# A nanobody against a Pseudomonas cation transporter

The surface covered by this nanobody, on a cation transporter from Pseudomonas, is built largely from beta strands and their adjoining loops. It mixes exposed hydrophobic side chains with histidines and charged groups. The binder reaches it with all three complementarity-determining regions (CDRs) and part of its framework.

Target sequence: MNIQDLTKHVKDQAVRELDLISMEGGSYVLHAKLDGKSVPVEDSSGKTLHVASVEEARKVLSSVSDVKLFMTQAVAHDEMVGLDDVRAQSSRHEIPLRSSL

Starting nanobody: QVKLQESGGGLVQPGESLTLSCAVSVRIDDSDMLGWYRQAPGKQREMVASIDYHGGSYYLDSVKGRFTVSRDNTKNTVKLQMNSLKPEDTAIYYCNALLFSEDAVYLYWGQGTQVTVSS

Structure prediction before any mutation:
Amino acid sequence: MNIQDLTKHVKDQAVRELDLISMEGGSYVLHAKLDGKSVPVEDSSGKTLHVASVEEARKVLSSVSDVKLFMTQAVAHDEMVGLDDVRAQSSRHEIPLRSSL
Amino acid sequence: QVKLQESGGGLVQPGESLTLSCAVSVRIDDSDMLGWYRQAPGKQREMVASIDYHGGSYYLDSVKGRFTVSRDNTKNTVKLQMNSLKPEDTAIYYCNALLFSEDAVYLYWGQGTQVTVSS
């Protein structure tokens, strides 16, 4: 969904949670929880939106309110330690939608 | 269990091309992302390219115009076409998958395939 669709879904209370997912290498992607699914937020060209920082994500979300924002880290599990043993586990914690600084 | 298997690495000369392929053992849905990372000796692993389910692609600046990522959702494969290879592209290339659920993000890595570009 694009930002316009996201804004509508938030106003309709169909989307209540956003995840800012950290990528290895220092970038982030943004997902919305819709109908029990994690749906990517897209840029104007229809590609998954990539942002370089939390503050860039907040700027992109400047028209969006009344939604919870979560930081979600996907931890890489190196295949060199075992092929079938352990999934990488993510951590998820709420962060403010707006910067207080 | 999710398994990623890379193939297509090798030794080439500068200016040559390689195609990397990665097979994913599970069905990939429309929220999942696939990508290629690389790690050169003594460096941190860096994202080379990523592709979403709809074919939206992102590239490291130094490979734009030379590398192309693509995916075949019916075969659950992702490919990296690497053209105009340079010695600085020498690295182990890893396929990865980010599988998104309602409550978690699952990250899986392949074993890696060596790409060596030498004079």
């Amino acid at each position: 969904m694009n930002i316009q669709d996201l804004t509508k879904h938030v106003k309709d209370q169909a989307v209540r949670e956003l995840d800012l997912i950290s990528m290895e290498g220092g970038s982030y992607v943004l997902h919305a929880k819709l109908d029990g699914k994690s749906v990517p937020v897209e840029d104007s060209s229809g590609k998954t939106l990539h942002v370089a920082s939390v503050e860039e994500a907040r700027k992109v979300l400047s028209s969006v309110s009344d939604v919870k924002l979560f930081m979600t880290q996907a931890v890489a599990h190196d295949e060199m330690v075992g092929l079938d043993d352990v999934r990488a586990q993510s951590s998820r914690h709420e962060i403010p939608l707006r910067s207080s600084l | 269990q999710v398994k990623l298997q890379e193939s297509g690495g090798g030794l080439v000369q500068p200016g040559e091309s390689l195609t990397l392929s990665c097979a994913v053992s599970v069905r990939i849905d429309d929220s999942d992302m696939l990508g290629w990372y690389r790690q050169a000796p003594g460096k941190q692993r860096e994202m080379v390219a990523s592709i979403d389910y709809h074919g939206g692609s992102y590239y490291l600046d130094s490979v734009k115009g030379r590398f192309t990522v693509s995916r075949d959702n019916t075969k659950n494969t992702v490919k990296l076409q690497m053209n105009s290879l340079k010695p600085e592209d020498t690295a182990i290339y890893y396929c990865n998958a980010l599988l998104f659920s309602e409550d978690a993000v699952y990250l899986y890595w392949g074993q890696g395939t060596q790409v060596t570009v030498s004079s």

Residues are numbered sequentially along each chain, not by an antibody scheme. All structures and binding outcomes here come from a prediction model rather than from measurement.

In the starting complex, the binder's CDR3 lies along target residues Ile21, His31, Lys33 and Thr72 to Ala76, while CDR2 meets the target loop bearing Lys47, Thr48 and His50. Framework residues Tyr37, Arg45 and Trp109 gather around the target's Glu24. Each round applies one or more swaps to the incumbent, the best design so far, and is judged against it.

## Round 1: F100L

With F100L, predicted affinity falls sharply. In the incumbent, Phe100 of CDR3 packs against the target's Ile21 and His31, but the leucine variant cannot be placed on the target with confidence. Leucine is still hydrophobic, though smaller and branched, which suggests that this patch favors the broad, flat face of a ring. The starting design remains the incumbent.

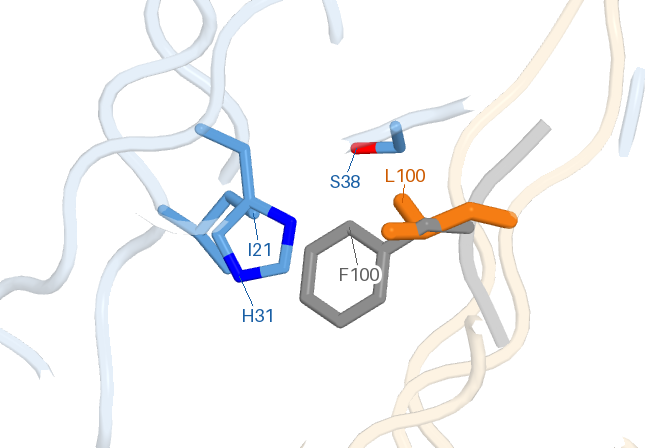
The F100L swap near target Ile21, His31 and Ser38, with the old side chain in gray, the new one in orange and target residues in blue. These views use one predicted model apiece and draw its polar contacts as dashes; the description keeps to bonds found in a majority of the models.

## Round 2: V105A

The V105A variant is less likely to bind, by the model. Val105, also in CDR3, rests on the target's Thr72 and Ala74, and with alanine the position of the binder becomes uncertain. Valine's branched side chain probably fills space over these small residues that a lone methyl cannot reach. Valine stays.

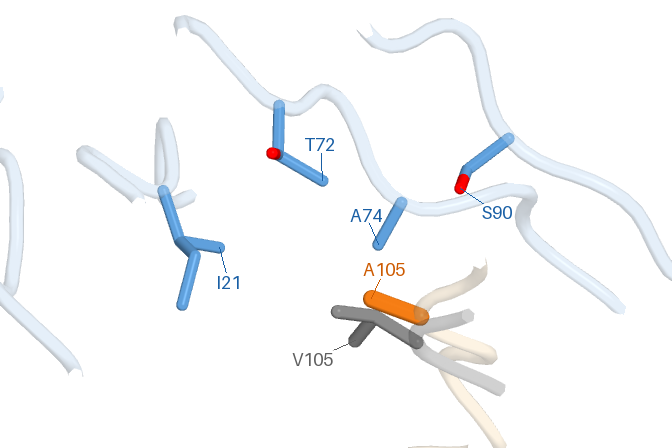
The V105A swap with target Ile21, Thr72, Ala74 and Ser90.

## Round 3: D52F

D52F is predicted to impair binding severely. Asp52 in CDR2 hydrogen-bonds to the side chain and backbone of the target's Thr48, whereas the variant yields no reliable complex. Phenylalanine cannot form those bonds and is much bulkier, so lost polar pairing, crowding or both may be responsible. The swap is dropped.

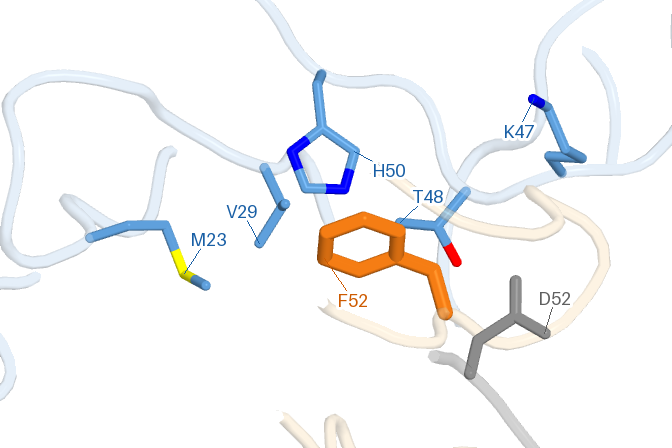
The D52F variant laid onto the earlier design's pose, with target Val29, Lys47, Thr48 and His50.

## Round 4: F100Q/E102M

Predicted affinity is far lower for F100Q/E102M. Glutamine replaces the ring that covers target Ile21 and His31 with a flexible polar chain. Methionine removes the charge of the binder's Glu102, which lies against target Gly36 and makes a backbone hydrogen bond to Lys33. No dependable binding arrangement emerges. Round 1 makes the missing ring a plausible cause, but the two effects cannot be separated, and neither swap is kept.

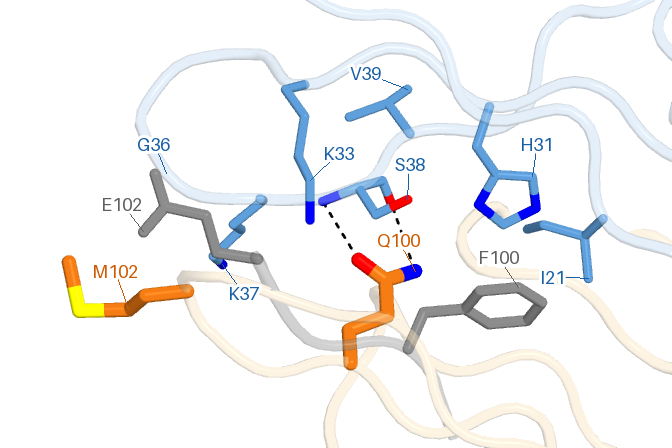
The F100Q/E102M swaps with target Ile21, His31, Lys33 and Gly36.

## Round 5: Y58G

After Y58G, the modelled interface deteriorates greatly. Tyr58 of CDR2 packs on the target's His50, and without it the model no longer settles on a placement. Glycine removes the whole side chain and loosens the backbone, either of which could unsettle this edge of the interface. The incumbent is unchanged.

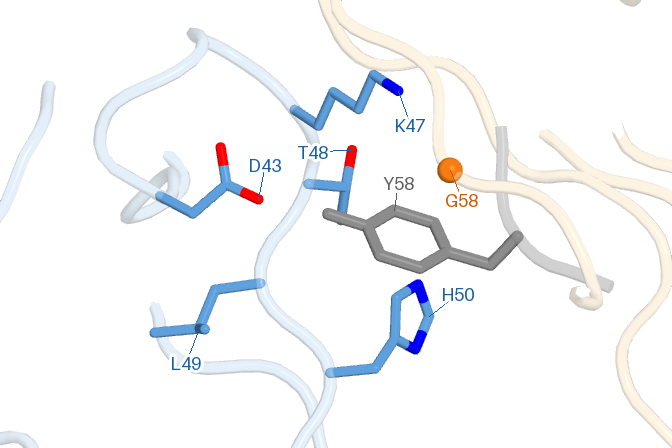
The Y58G swap with target Lys47, Thr48, Leu49 and His50.

## Round 6: S57A

S57A is predicted to improve binding. Ser57 in CDR2 makes a backbone hydrogen bond to the target's Lys47, and Ala57 makes the same one. Main-chain bonding does not need the serine hydroxyl, which explains why it can be spared, but the contacts do not explain the gain. This variant becomes the incumbent.

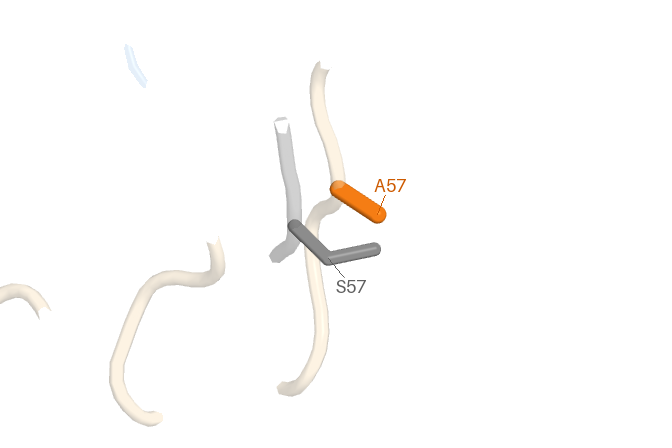
The S57A swap, with no target residue near enough to be drawn.

## Round 7: D52A/Y58G

The D52A/Y58G variant is much less likely to bind, by the model. It strips CDR2 of both the carboxylate that bonds to target Thr48 and the ring that meets target His50, and its position on the target is unresolved. Because Y58G was already very damaging alone, this says little about alanine at position 52. Both swaps are discarded.

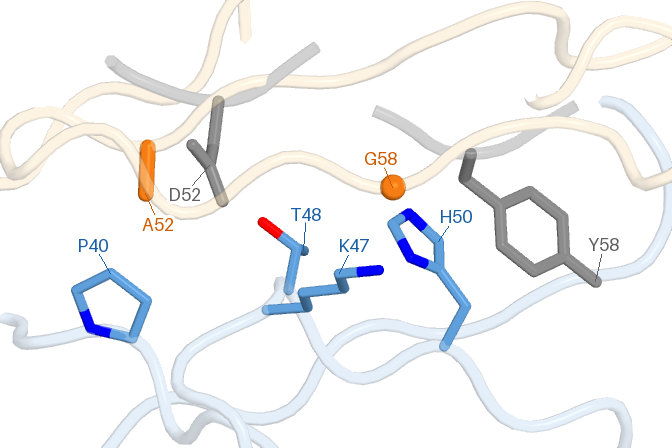
The D52A/Y58G swaps with target Pro40, Lys47, Thr48 and His50.

## Round 8: G56Y

With G56Y, predicted affinity drops steeply. Gly56 in CDR2 only grazes the target's Lys47, yet tyrosine here leaves no trustworthy model of the complex. Glycine can matter without making much contact, since it fits tight spaces and adopts backbone angles that other residues resist. Either property may be needed here, and Gly56 is retained.

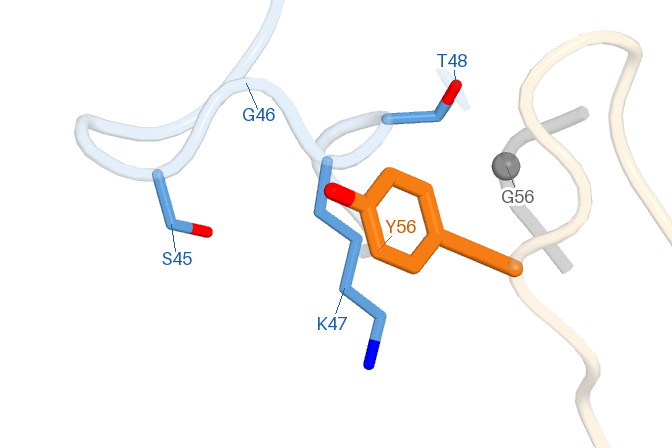
The G56Y swap with target Ser45, Gly46, Lys47 and Thr48.

## Round 9: S31N/D52W

S31N/D52W is predicted to impair binding heavily. Ser31 of CDR1 has only glancing contact with target His31, Ser38 and Pro40, while Asp52 is the hydrogen-bonding partner of target Thr48. The double variant finds no convincing placement. A large aromatic ring at position 52 recalls round 3 and is the likelier cause, although asparagine may contribute. Neither is carried forward.

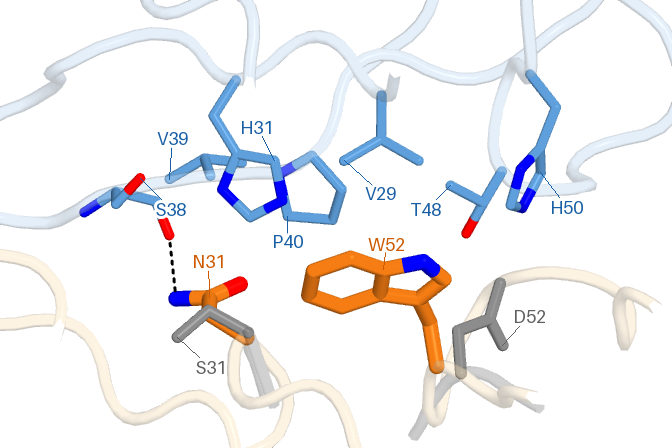
The S31N/D52W swaps with target His31, Ser38, Pro40 and Thr48.

## Round 10: H54K

Predicted affinity rises with H54K. His54 in CDR2 merely brushes the target's Glu42, whereas Lys54 forms a salt bridge with it. Lysine is longer, more flexible and more consistently positive than histidine, so the gain probably comes from bringing a full charge within reach of the carboxylate. The new incumbent carries H54K/S57A.

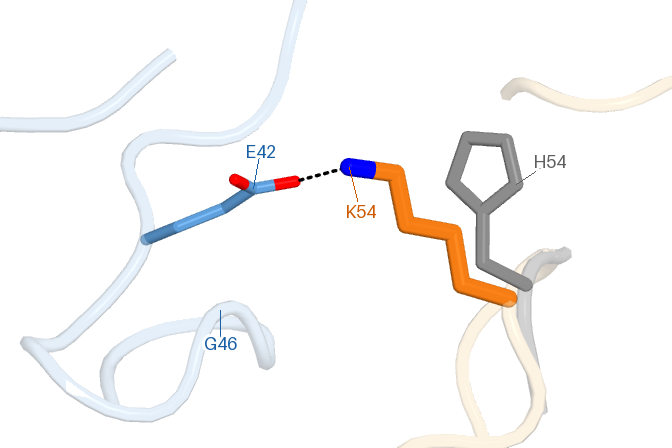
The H54K swap with target Glu42 and Gly46.

## Round 11: G56A

G56A makes the binder far less likely to bind, by the model. The glycine's faint contact with target Lys47 again gives way to an uncertain complex. Since one methyl group is enough, the size of tyrosine need not be the explanation for round 8. CDR2 seems to need either glycine's backbone freedom or a complete absence of side chain here, and the swap is dropped.

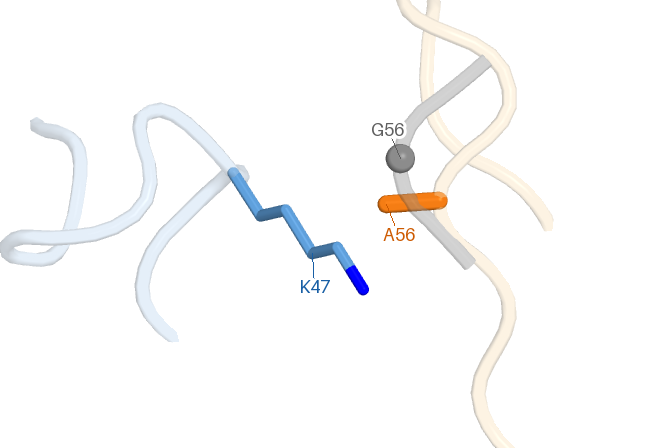
The G56A swap with target Lys47.

## Round 12: S31I

For S31I, predicted affinity is lower. The binder's Ser31 lightly touches target His31 and Ser38, but isoleucine makes no lasting contact. Nearby, the binder's Met33 loses its packing on target Val29. The larger, branched residue may shift CDR1, costing a neighbor its contact while adding none of its own. Serine stays.

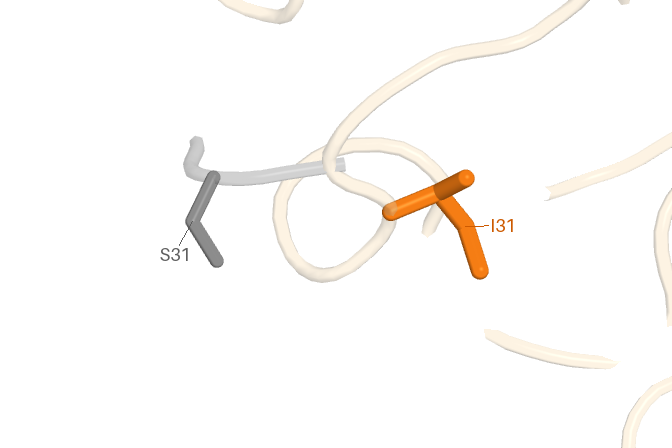
The S31I swap, with the old binder laid onto the new pose and no target residue near enough to be drawn.

## Round 13: A104P

The modelled interface deteriorates drastically with A104P. Ala104 in CDR3 makes only marginal contact with the target's Ser90, and the proline variant cannot be docked reliably. Proline restricts the backbone and lacks an amide hydrogen, so it may distort the stretch that presents Glu102 and Val105 to the target. The incumbent holds.

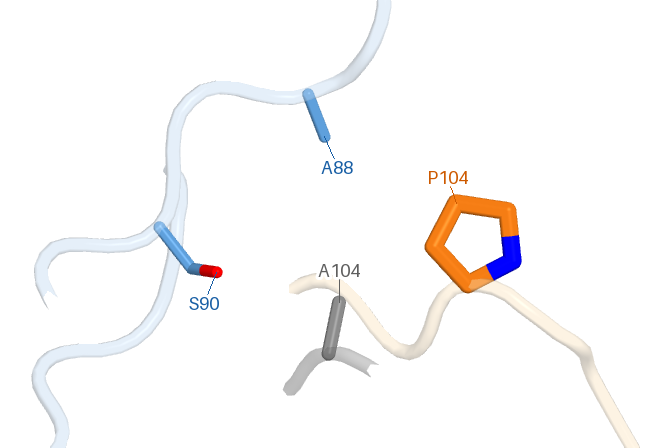
The A104P variant laid onto the earlier design's pose, with target Ala88 and Ser90.

## Round 14: Y58H/L107A

Predicted affinity is higher for Y58H/L107A. In CDR2, His58 packs on the target's His50 as tyrosine did, so a smaller ring appears sufficient where glycine was not. In CDR3, the incumbent's Leu107 makes main-chain hydrogen bonds with target Val75 and His77, and Ala107 keeps only the link to Val75. That bond needs no large side chain, which may be why leucine is dispensable.

The contacts do not account for the improvement, and neither swap can be credited alone. Both join H54K/S57A in the incumbent.

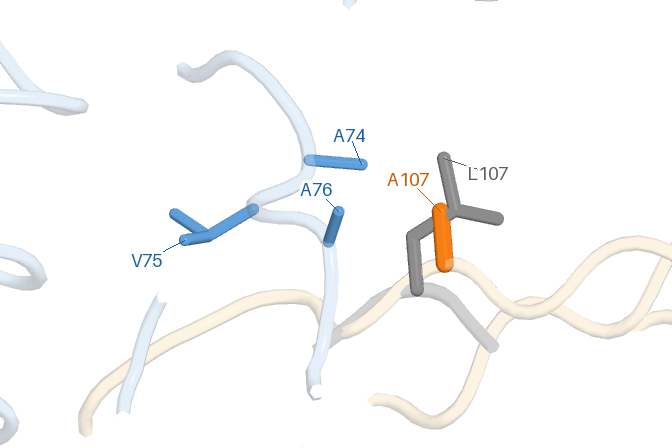
The L107A swap with target Ala74, Val75 and Ala76.

## Round 15: S31F/F100Y

With S31F/F100Y, predicted affinity falls a long way. Tyr100 preserves the packing on target Ile21 and His31. Phe31 makes no persistent contact where serine grazed target Ser38, and the binder's framework Met47 loses its packing on target Met23. Together with round 12, this casts suspicion on bulk at position 31, though tyrosine's added hydroxyl could also be costly. Both swaps are set aside.

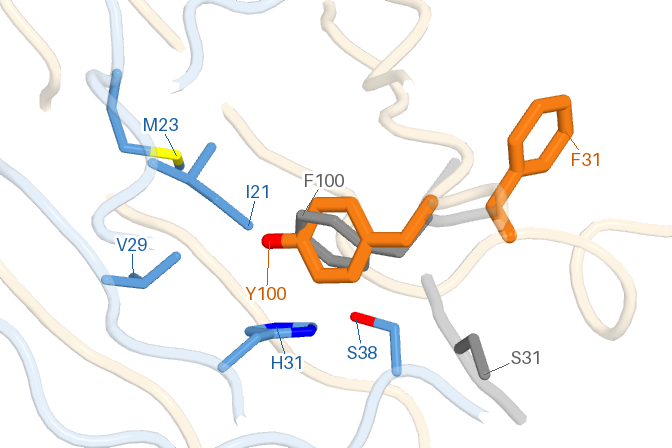
The S31F/F100Y swaps with target Ile21, Met23, His31 and Ser38.

## Round 16: D103E

D103E leaves predicted affinity essentially unchanged. Asp103 in CDR3 just skims the target's Ala88, and Glu103 has no regular partner. The swap keeps the charge and lengthens a side chain that seems to contribute little to the interface. The incumbent keeps aspartate.

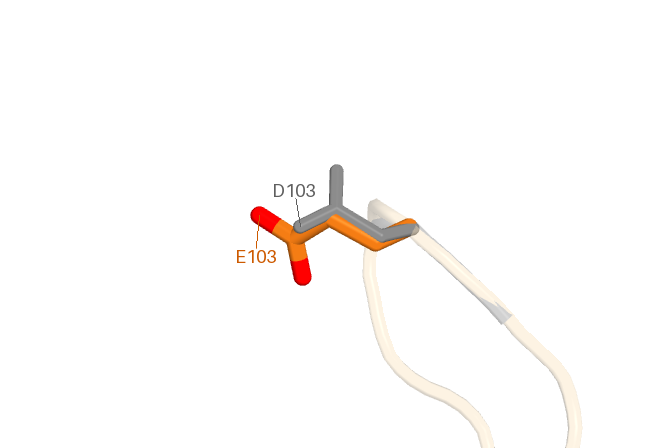
The D103E swap, with no target residue near enough to be drawn.

## Round 17: Y108F

The Y108F variant is about as likely to bind as the incumbent, by the model. Tyr108 of CDR3 packs against His77 in a target helix, and Phe108 does the same. The ring apparently supplies this contact without help from the hydroxyl. With no clear gain, tyrosine is retained.

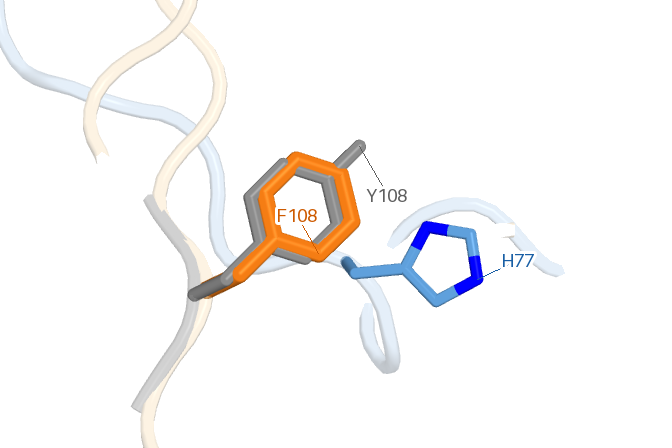
The Y108F swap with target His77.

## The resulting design

The best design is the one from round 14, carrying H54K/S57A/Y58H/L107A. Its interface is modelled with confidence, and its predicted affinity is far higher than that of the starting nanobody.

Final nanobody: QVKLQESGGGLVQPGESLTLSCAVSVRIDDSDMLGWYRQAPGKQREMVASIDYKGGAHYLDSVKGRFTVSRDNTKNTVKLQMNSLKPEDTAIYYCNALLFSEDAVYAYWGQGTQVTVSS

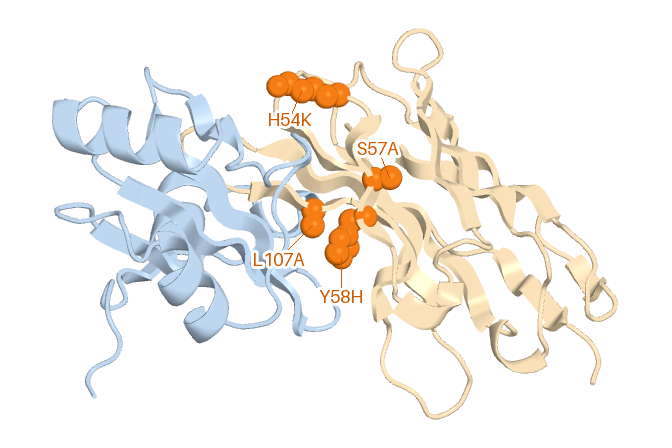
The whole final complex, with the target in pale blue, the binder in pale orange and the side chains that differ from the start as orange spheres.

## What this target wants from a binder

In CDR3, the predictions favor phenylalanine at position 100 over target Ile21 and His31, and valine at 105, which in the final model packs on target Ile21 and Ala74. Binder residues 105 and 107 also pair with the main chain of target Val75, and alanine suffices at 107 alongside His58. Either tyrosine or phenylalanine at 108 serves against target His77, while position 103 accepts either acidic residue.

In CDR2, they favor aspartate at 52 to hydrogen-bond with target Thr48, lysine at 54 to pair with target Glu42, glycine at 56, alanine at 57 and a ring at 58 against target His50.

Other contacts are present in the final model but were never varied. The binder's Tyr37, Arg45 and Trp109 surround target Glu24, with Arg45 forming a salt bridge. Its Met47 and Leu98 cover target Met23, its Met33 lies on target Val29, Thr48 and His50, and its Tyr106 meets target Met80.

The predictions disfavor trimming the binder's side chains at 100 and 105, removing the one at 58, or placing a large aromatic at 52. They also disfavor bulk at 31, even a methyl at 56, and proline at 104. These last positions hardly touch the target, so light contact is no assurance that a residue is free to change.